# A nanobody against RelE

Our target is the addiction module toxin RelE.

Target sequence: MIYELAFDHRALKEWQKLGHTVREQFKKKLSERLINPRVPAAKLHGHTDRYKIKLRASGYRLVYQVIDEKVVLLVISVGKREGSDVYHMADTR

Starting nanobody, numbered sequentially along the chain: QVQLVESGGGLVQPGGSLRLSCAASGRILYSNTMNWVRQPPGKGLEWVSGIYEFDGSTTYADSVEGRFTIIRDNDKKMVYLQMTSLKTEDTAVYYCARTDILRDSLVYEGQGTQVTVSS

Co-folded model of the target and the binder:
């Protein structure tokens, strides 16, 4: 089963601010997750079916949620680790 | 393939209203945005408005915000552009277009519909 990608509207704005290289790196990782969205090592606690993607070189993080009812992988937030960080932004969404 | 067919254009006086329609065939993906773009005479394409398939959120170019409304009817696979307070600067061929978040290209399949705003 291949999931469809969607974005929370706030995450879409964050995505659009990313540089080209960072977006391409995330696109590659997301393409893999659309086929196998549940990666145990990437699972976040405290929310239903939320997972992370890390880009170690750039320090960017992306949080997504798996929504089986729509067969959707929903991007909740994306940003650099160092700010109020992507995980805190995801918690408010 | 998804085909997009525009209709509803015409001649209207300044201050008038017009509603454009876009009929889509095929499935519109959650990752898609459905857009209106326009080409004024002798100029390039200008983005007007978009509606995000997943949650229905809308965006508008500054030049049309407050005057134009993009509307979606997924049951009928229709997207509309409700235009009010039309200006001569709104004269253009209007196209319905599909974009995808993972693609940086505009998919553009319609023939367009002419809107002429003239006294």
């Amino acid at each position: 089963m291949i999931y469809e990608l969607a974005f929370d509207h706030r995450a879409l704005k964050e995505w659009q601010k990313l540089g080209h290289t960072v977006r391409e790196q995330f696109k590659k990782k997301l393409s893999e997750r659309l086929i196998n969205p549940r990666v145990p090592a990437a699972k976040l606690h405290g929310h239903t079916d939320r997972y992370k993607i890390k880009l170690r070189a750039s320090g960017y993080r992306l949080v997504y949620q798996v929504i089986d009812e729509k067969v959707v992988l929903l991007v909740i937030s994306v940003g650099k680790r160092e700010g109020s960080d992507v995980y805190h932004m995801a918690d408010t969404r | 393939q998804v085909q997009l067919v525009e209709s509803g254009g015409g001649l209207v006086q300044p201050g008038g209203s017009l509603r454009l329609s876009c009929a889509a065939s095929g499935r519109i993906l959650y990752s898609n945005t459905m857009n209106w773009v326009r080409q004024p005479p002798g100029k390039g394409l200008e983005w007007v408005s978009g509606i995000y398939e997943f949650d229905g959120s809308t965006t508008y170019a500054d030049s049309v915000e407050g005057r134009f409304t993009i509307i979606r009817d997924n049951d009928k696979k229709m997207v509309y552009l409700q235009m009010t307070s039309l200006k001569t600067e709104d004269t253009a061929v209007y196209y319905c277009a599909r974009t995808d978040i993972l693609r940086d290209s505009l998919v553009y399949e319609g023939q367009g519909t002419q809107v002429t705003v003239s006294s």

Every structure and outcome here reflects a model's prediction of the interface, and none is a laboratory measurement.

## Around the target's Phe7

We begin with Leu29Ile+Tyr52Phe+Phe54Asp. The binder's Leu29 grazes target Glu4, Tyr52 hydrogen-bonds to the backbone of target Phe7, and Phe54 rests on target Ala6, Val72 and Leu74. When these substitutions are introduced, the predicted complex is weaker. The model cannot place the binder reliably. A charge on a hydrophobic patch is one plausible cause, though we cannot separate the three changes. The starting design remains our baseline, the best so far.

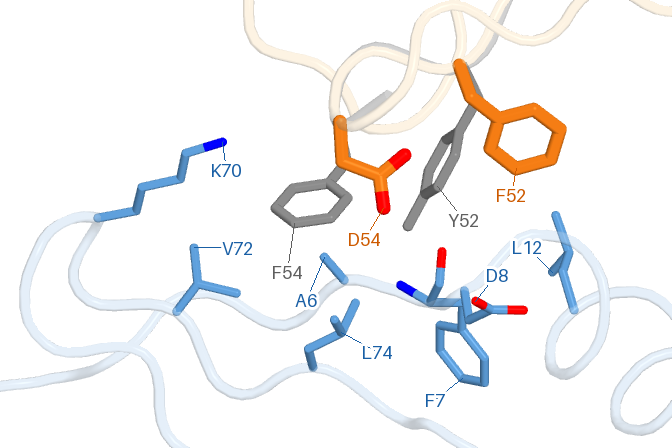
Phe54Asp and Tyr52Phe overlaid on the baseline pose near target Ala6, Phe7, Val72 and Leu74, with old side chains gray, new ones orange and target residues blue. Dashes in these pictures mark polar contacts in a single prediction; only those that persist from model to model count as bonds in the text.

Next, Leu29Asn+Tyr52Phe revisits the light touch on target Glu4 and the bond to target Phe7. From what the model says, the pair likely diminishes binding. Again the pose is uncertain, even with Phe54 intact. Phenylalanine lacks the hydroxyl for that bond, although Asn29 could also be responsible.

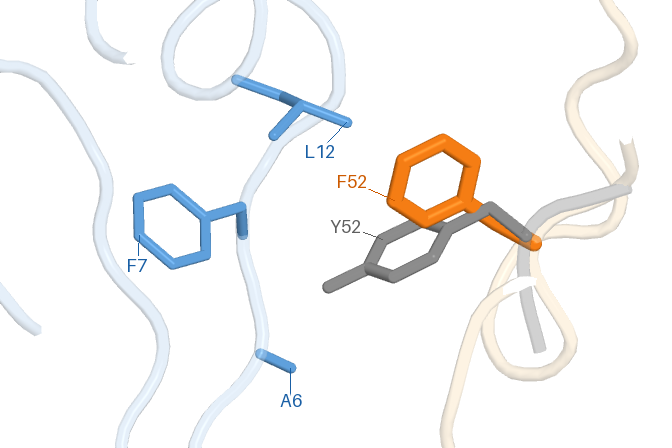
Tyr52Phe overlaid on the baseline pose beside target Ala6, Phe7 and Leu12.

Now take Ser57Thr+Ile101Val+Ser105Glu. Neither serine has a lasting contact, while Ile101 lies against target Phe7 and Leu12. If you make these substitutions, predicted binding goes up. Val101 keeps both partners, Thr57 brushes target His9, Glu105 finds no regular partner, and the binder's Tyr30 leaves target Lys70. These contacts do not clearly explain the gain, but all three substitutions enter the baseline.

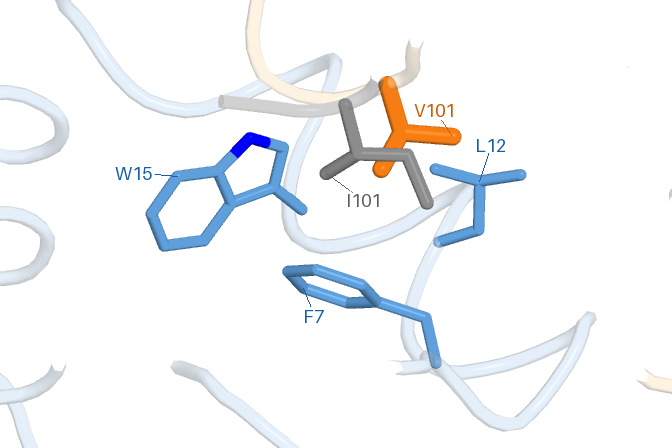
Ile101Val beside target Phe7, Leu12 and Trp15.

Ser31Leu enlarges a residue that, in this baseline, only skims target Leu5. The model says it weakens the interface. No dependable pose emerges; perhaps leucine is too bulky so close to the target's strand. We keep serine.

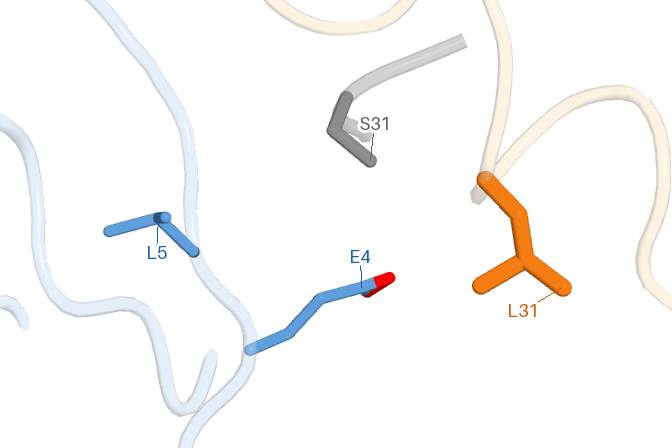
Ser31Leu overlaid on the baseline pose near target Glu4 and Leu5.

## The Val72 patch and the His9 helix

What about Phe54Tyr, which adds a hydroxyl to the ring covering target Ala6, Val72 and Leu74? When it is introduced, the modelled complex is tighter. Tyr54 covers the same residues, so the aromatic fit survives, but the contacts leave the improvement unexplained. We carry it forward.

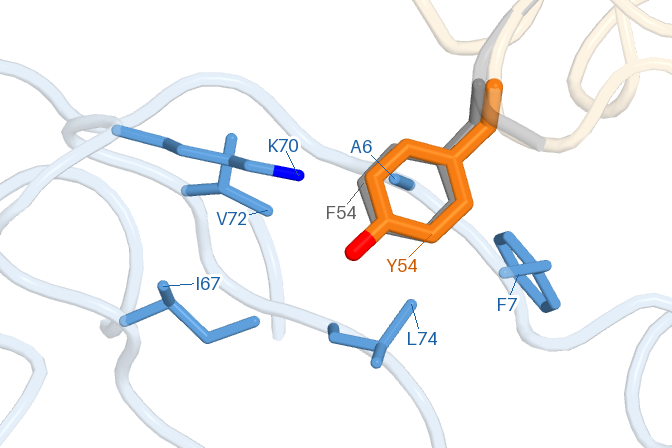
Phe54Tyr among target Ala6, Ile67, Val72 and Leu74.

Tyr52Leu+Tyr54Trp changes that ring again, along with Tyr52, which bonds to the target's Phe7 backbone and leans on its Phe7 and Leu12. From what the model says, this likely enhances binding. Trp54 keeps the patch and also reaches target Ile67 and Lys70. Leu52 gives up the hydrogen bond and settles against target His9 and Leu12. Elsewhere, the binder's Ser31 makes a backbone bond with target Leu5, and Asp55 bonds to the backbone of target His9. The larger indole plausibly buries more nonpolar surface, though neither substitution can take sole credit. This is our new baseline.

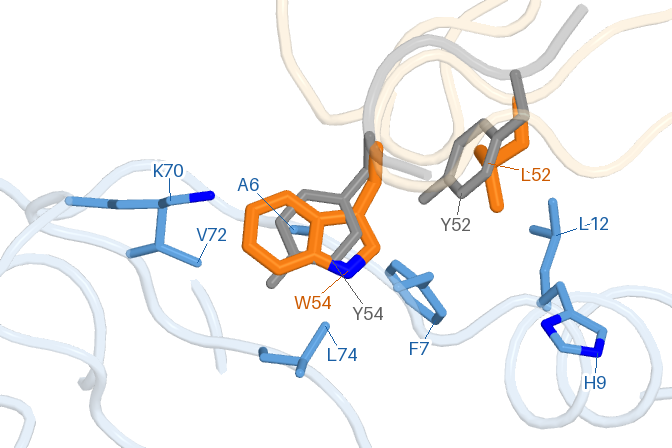
Tyr52Leu+Tyr54Trp facing target Ala6, His9, Leu12, Lys70 and Val72.

With Leu52Gln+Asp55Arg, we alter the leucine on target His9 and Leu12 and the aspartate that hydrogen-bonds to that histidine. Make these substitutions, and computed binding drops sharply. The model finds no convincing placement. Glutamine may suit the nonpolar contact poorly, and arginine cannot accept hydrogen bonds as a carboxylate does. The baseline stands.

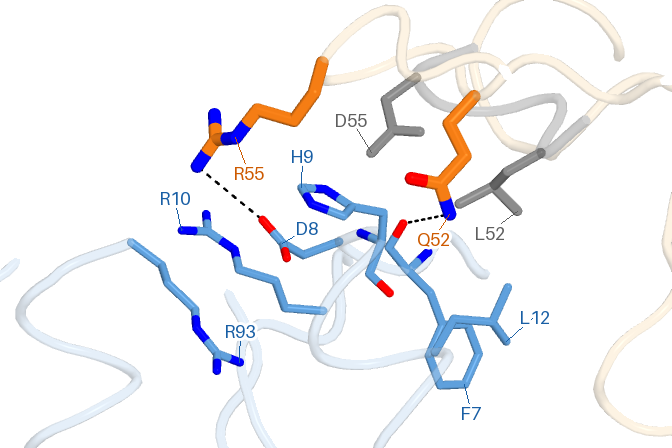
Leu52Gln+Asp55Arg near target Asp8, His9, Arg10 and Leu12.

## The Glu4 strand and Lys27

Consider Arg27Tyr+Tyr30Asn. Arg27 forms a salt bridge with target Glu4, while Tyr30 makes a backbone hydrogen bond to it and lies across target Glu4, Ala6 and Val72. The model says the pair weakens the interface. Tyr27 manages a hydrogen bond to target Glu4, but Asn30 hardly reaches the strand. The binder's Trp54 gains target Phe7, while Ser31 loses its backbone bond and Leu52 loses target Leu12. Giving up both a charge pair and a broad ring probably costs too much.

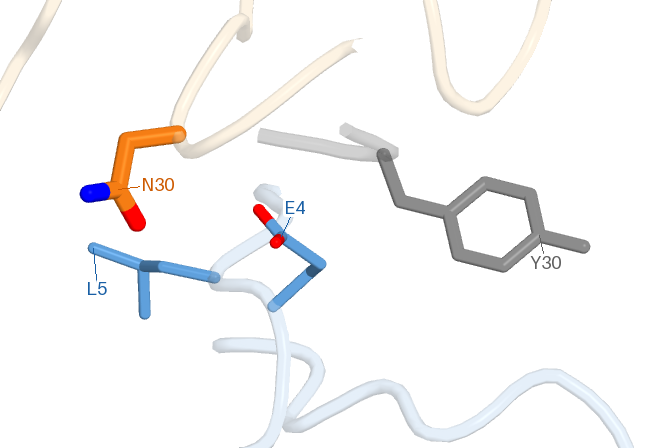
Tyr30Asn near target Glu4 and Leu5, with the old binder overlaid on the new pose.

Arg27Leu+Leu102Arg changes the same salt-bridging arginine, plus a leucine that nestles against target Leu5 and Lys27 and makes a backbone hydrogen bond to the lysine. When these are introduced, the predicted complex is far weaker. We have no trustworthy pose, but leucine cannot form the salt bridge, and Arg102 could be repelled by target Lys27. Neither is kept.

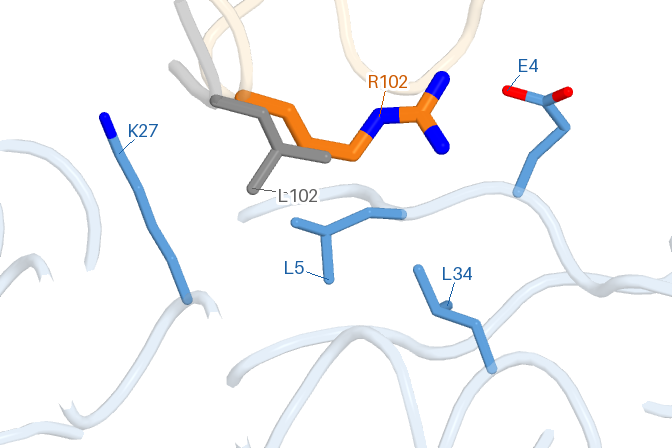
Leu102Arg near target Leu5, Lys27 and Leu34.

Ser31Thr adds a methyl group to the residue whose backbone now pairs with target Leu5. From what the model says, it likely has little effect on binding. Thr31 touches target Leu5 and Phe7, and the binder's Leu102 also reaches that phenylalanine. There seems to be room for a small branch, with no clear benefit, so serine stays.

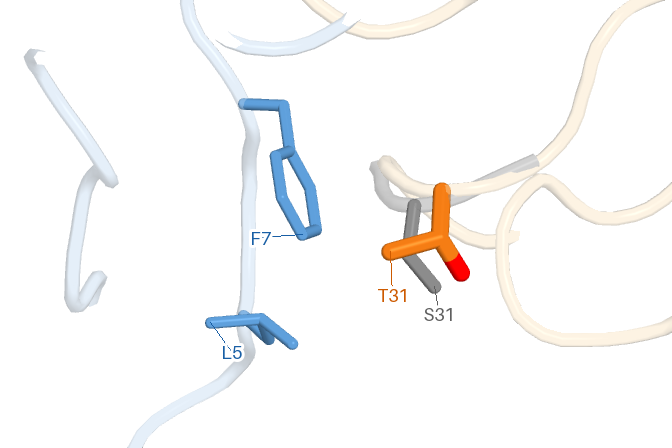
Ser31Thr beside target Leu5 and Phe7.

## The helices and the neighboring strands

Now Leu29Ile+Asp55Glu+Asp104Thr. Leu29 grazes target Glu4, Asp55 bonds to the backbone and side chain of target His9, and Asp104 forms a salt bridge with target Lys27 while sitting near the like-charged target Glu24. If you make all three, predicted binding falls steeply, and the pose is unresolved. Glutamate may be too long for the histidine bonds, and threonine forfeits the salt bridge, but we cannot apportion blame.

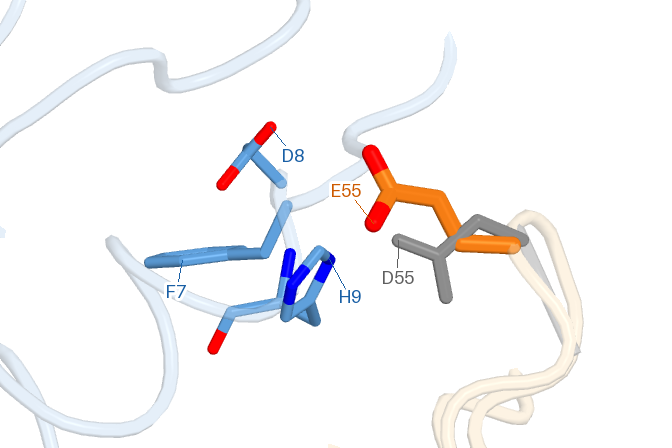
Asp55Glu overlaid on the baseline pose near target Phe7, Asp8 and His9.

In Asn32Asp+Thr33Ile, the asparagine has no consistent partner and the threonine just reaches target Leu12. The model says the pair strengthens the interface. Ile33 now presses against that leucine, while Asp32 remains unengaged. The binder's Ser31 and Leu102 both gain contact with target Phe7, although Ser31 loses its backbone bond. Better hydrophobic packing is a reasonable explanation, and both substitutions join the baseline.

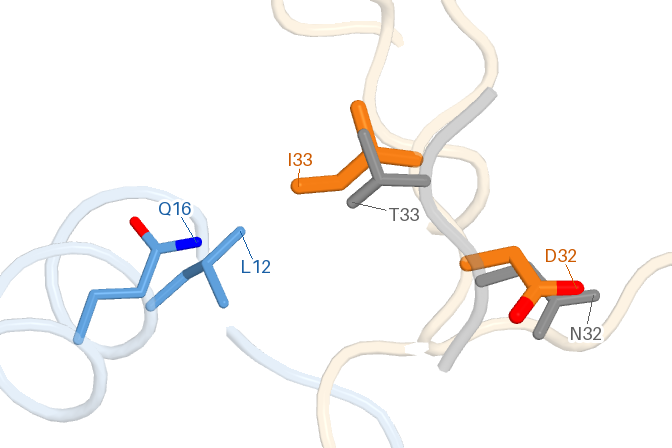
Asn32Asp+Thr33Ile beside target Leu12 and Gln16.

Tyr30Phe+Trp54Tyr exchanges aromatics. Tyr30 sits on target Glu4, Ala6 and Val72, and Trp54 spans target Ala6, Ile67, Lys70, Val72 and Leu74. With these introduced, the modelled complex is much weaker. Phe30 contacts only target Lys70, Tyr54 only target Leu74, and the binder loses both Arg27's salt bridge and Leu102's contact with target Phe7. Tyrosine served at 54 earlier, so the smaller ring may be only part of the story; the binder may be sitting differently. We stay with the baseline.

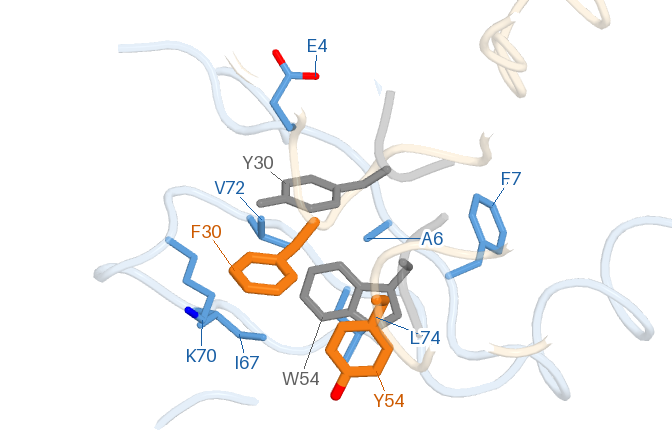
Tyr30Phe+Trp54Tyr near target Glu4, Ala6, Lys70, Val72 and Leu74.

Trp54Asp+Thr57Ser changes that same tryptophan and a threonine that now both touches and hydrogen-bonds to target His9. From what the model says, binding is likely greatly diminished. No pose is credible. As in our first design, aspartate seems ill suited to the hydrophobic patch, and losing threonine's methyl may add to the cost.

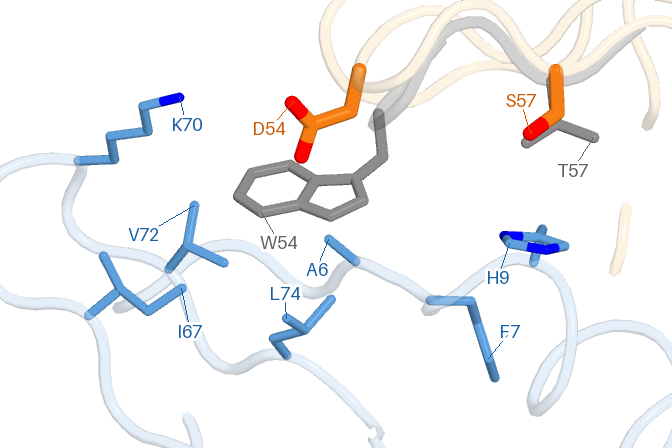
Trp54Asp+Thr57Ser overlaid on the baseline pose near target His9, Ile67, Val72 and Leu74.

Asp104Tyr replaces a residue that in this baseline merely brushes target Arg23. If you make it, predicted binding goes down a long way. Tyr104 hydrogen-bonds to target Trp15 and rests on target Arg23, but the binder's Ser31 loses target Phe7 and Ile33 loses target Leu12. The bulky ring may win its own contacts by nudging the binder off others, so aspartate stays.

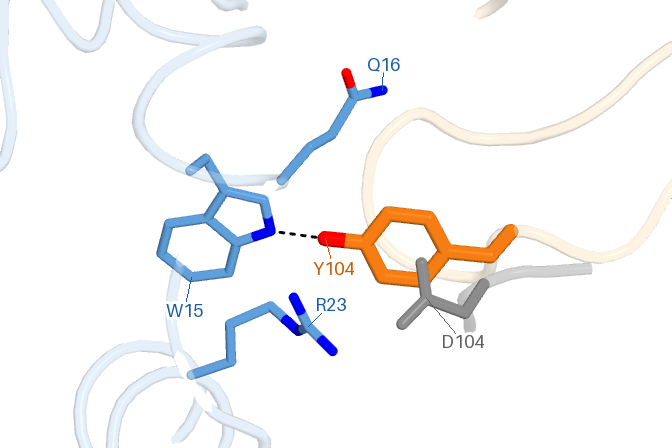
Asp104Tyr beside target Trp15, Gln16 and Arg23.

Trp54Tyr+Asp55Gly alters the ring over the target's Val72 patch and the aspartate bonded to target His9, close to the like-charged target Asp8. The model says this severely weakens the interface, and it cannot settle on a pose. Any relief from repulsion is probably outweighed by lost hydrogen bonds, a more flexible loop or the smaller ring.

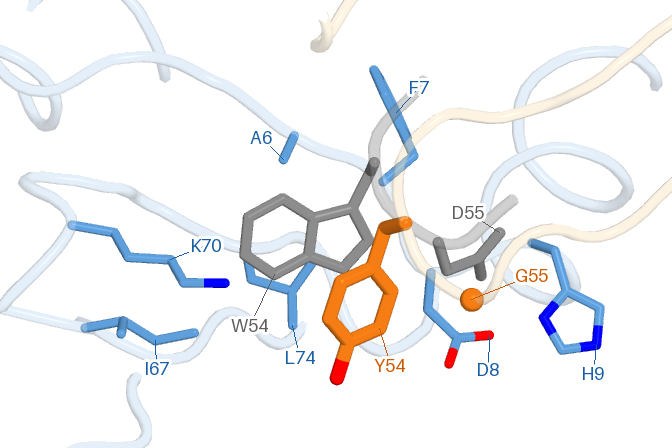
Trp54Tyr+Asp55Gly overlaid on the baseline pose near target Asp8, His9, Ile67 and Leu74.

## The whole interface

Our best design carries Asn32Asp+Thr33Ile+Tyr52Leu+Phe54Trp+Ser57Thr+Ile101Val+Ser105Glu. It is predicted to bind far better than the start, with a confidently modelled interface.

Its sequence: QVQLVESGGGLVQPGGSLRLSCAASGRILYSDIMNWVRQPPGKGLEWVSGILEWDGTTTYADSVEGRFTIIRDNDKKMVYLQMTSLKTEDTAVYYCARTDVLRDELVYEGQGTQVTVSS

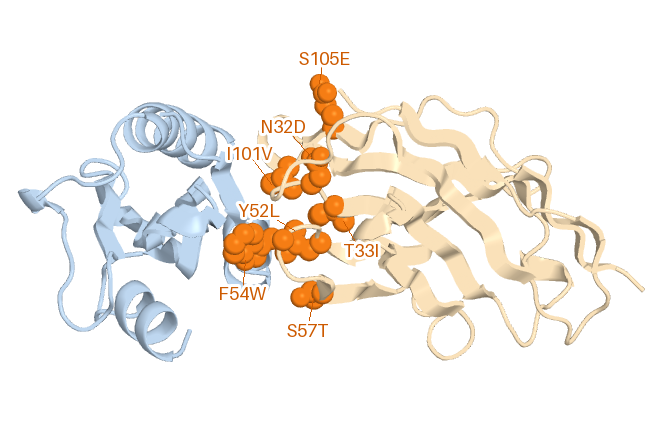
The final complex, with the target pale blue, the binder pale orange and the side chains changed from the start as orange spheres.

So what does RelE want from a binder? The predictions favor a large aromatic at binder position 54, ideally tryptophan, over target Ala6, Ile67, Val72 and Leu74. They favor aliphatic side chains at 33, 52 and 101 around target Leu12, and leucine at 102 against target Leu5, Phe7 and Lys27. Around that core, they favor keeping Arg27 and Tyr30 on target Glu4, and Asp55 and Thr57 on target His9.

They disfavor bulk at 31, tyrosine at 104, charge at 54 or 102, and replacing Asp55. Because many substitutions travel together, most of these preferences are inferred from combinations; only positions 31, 54 and 104 are tested alone.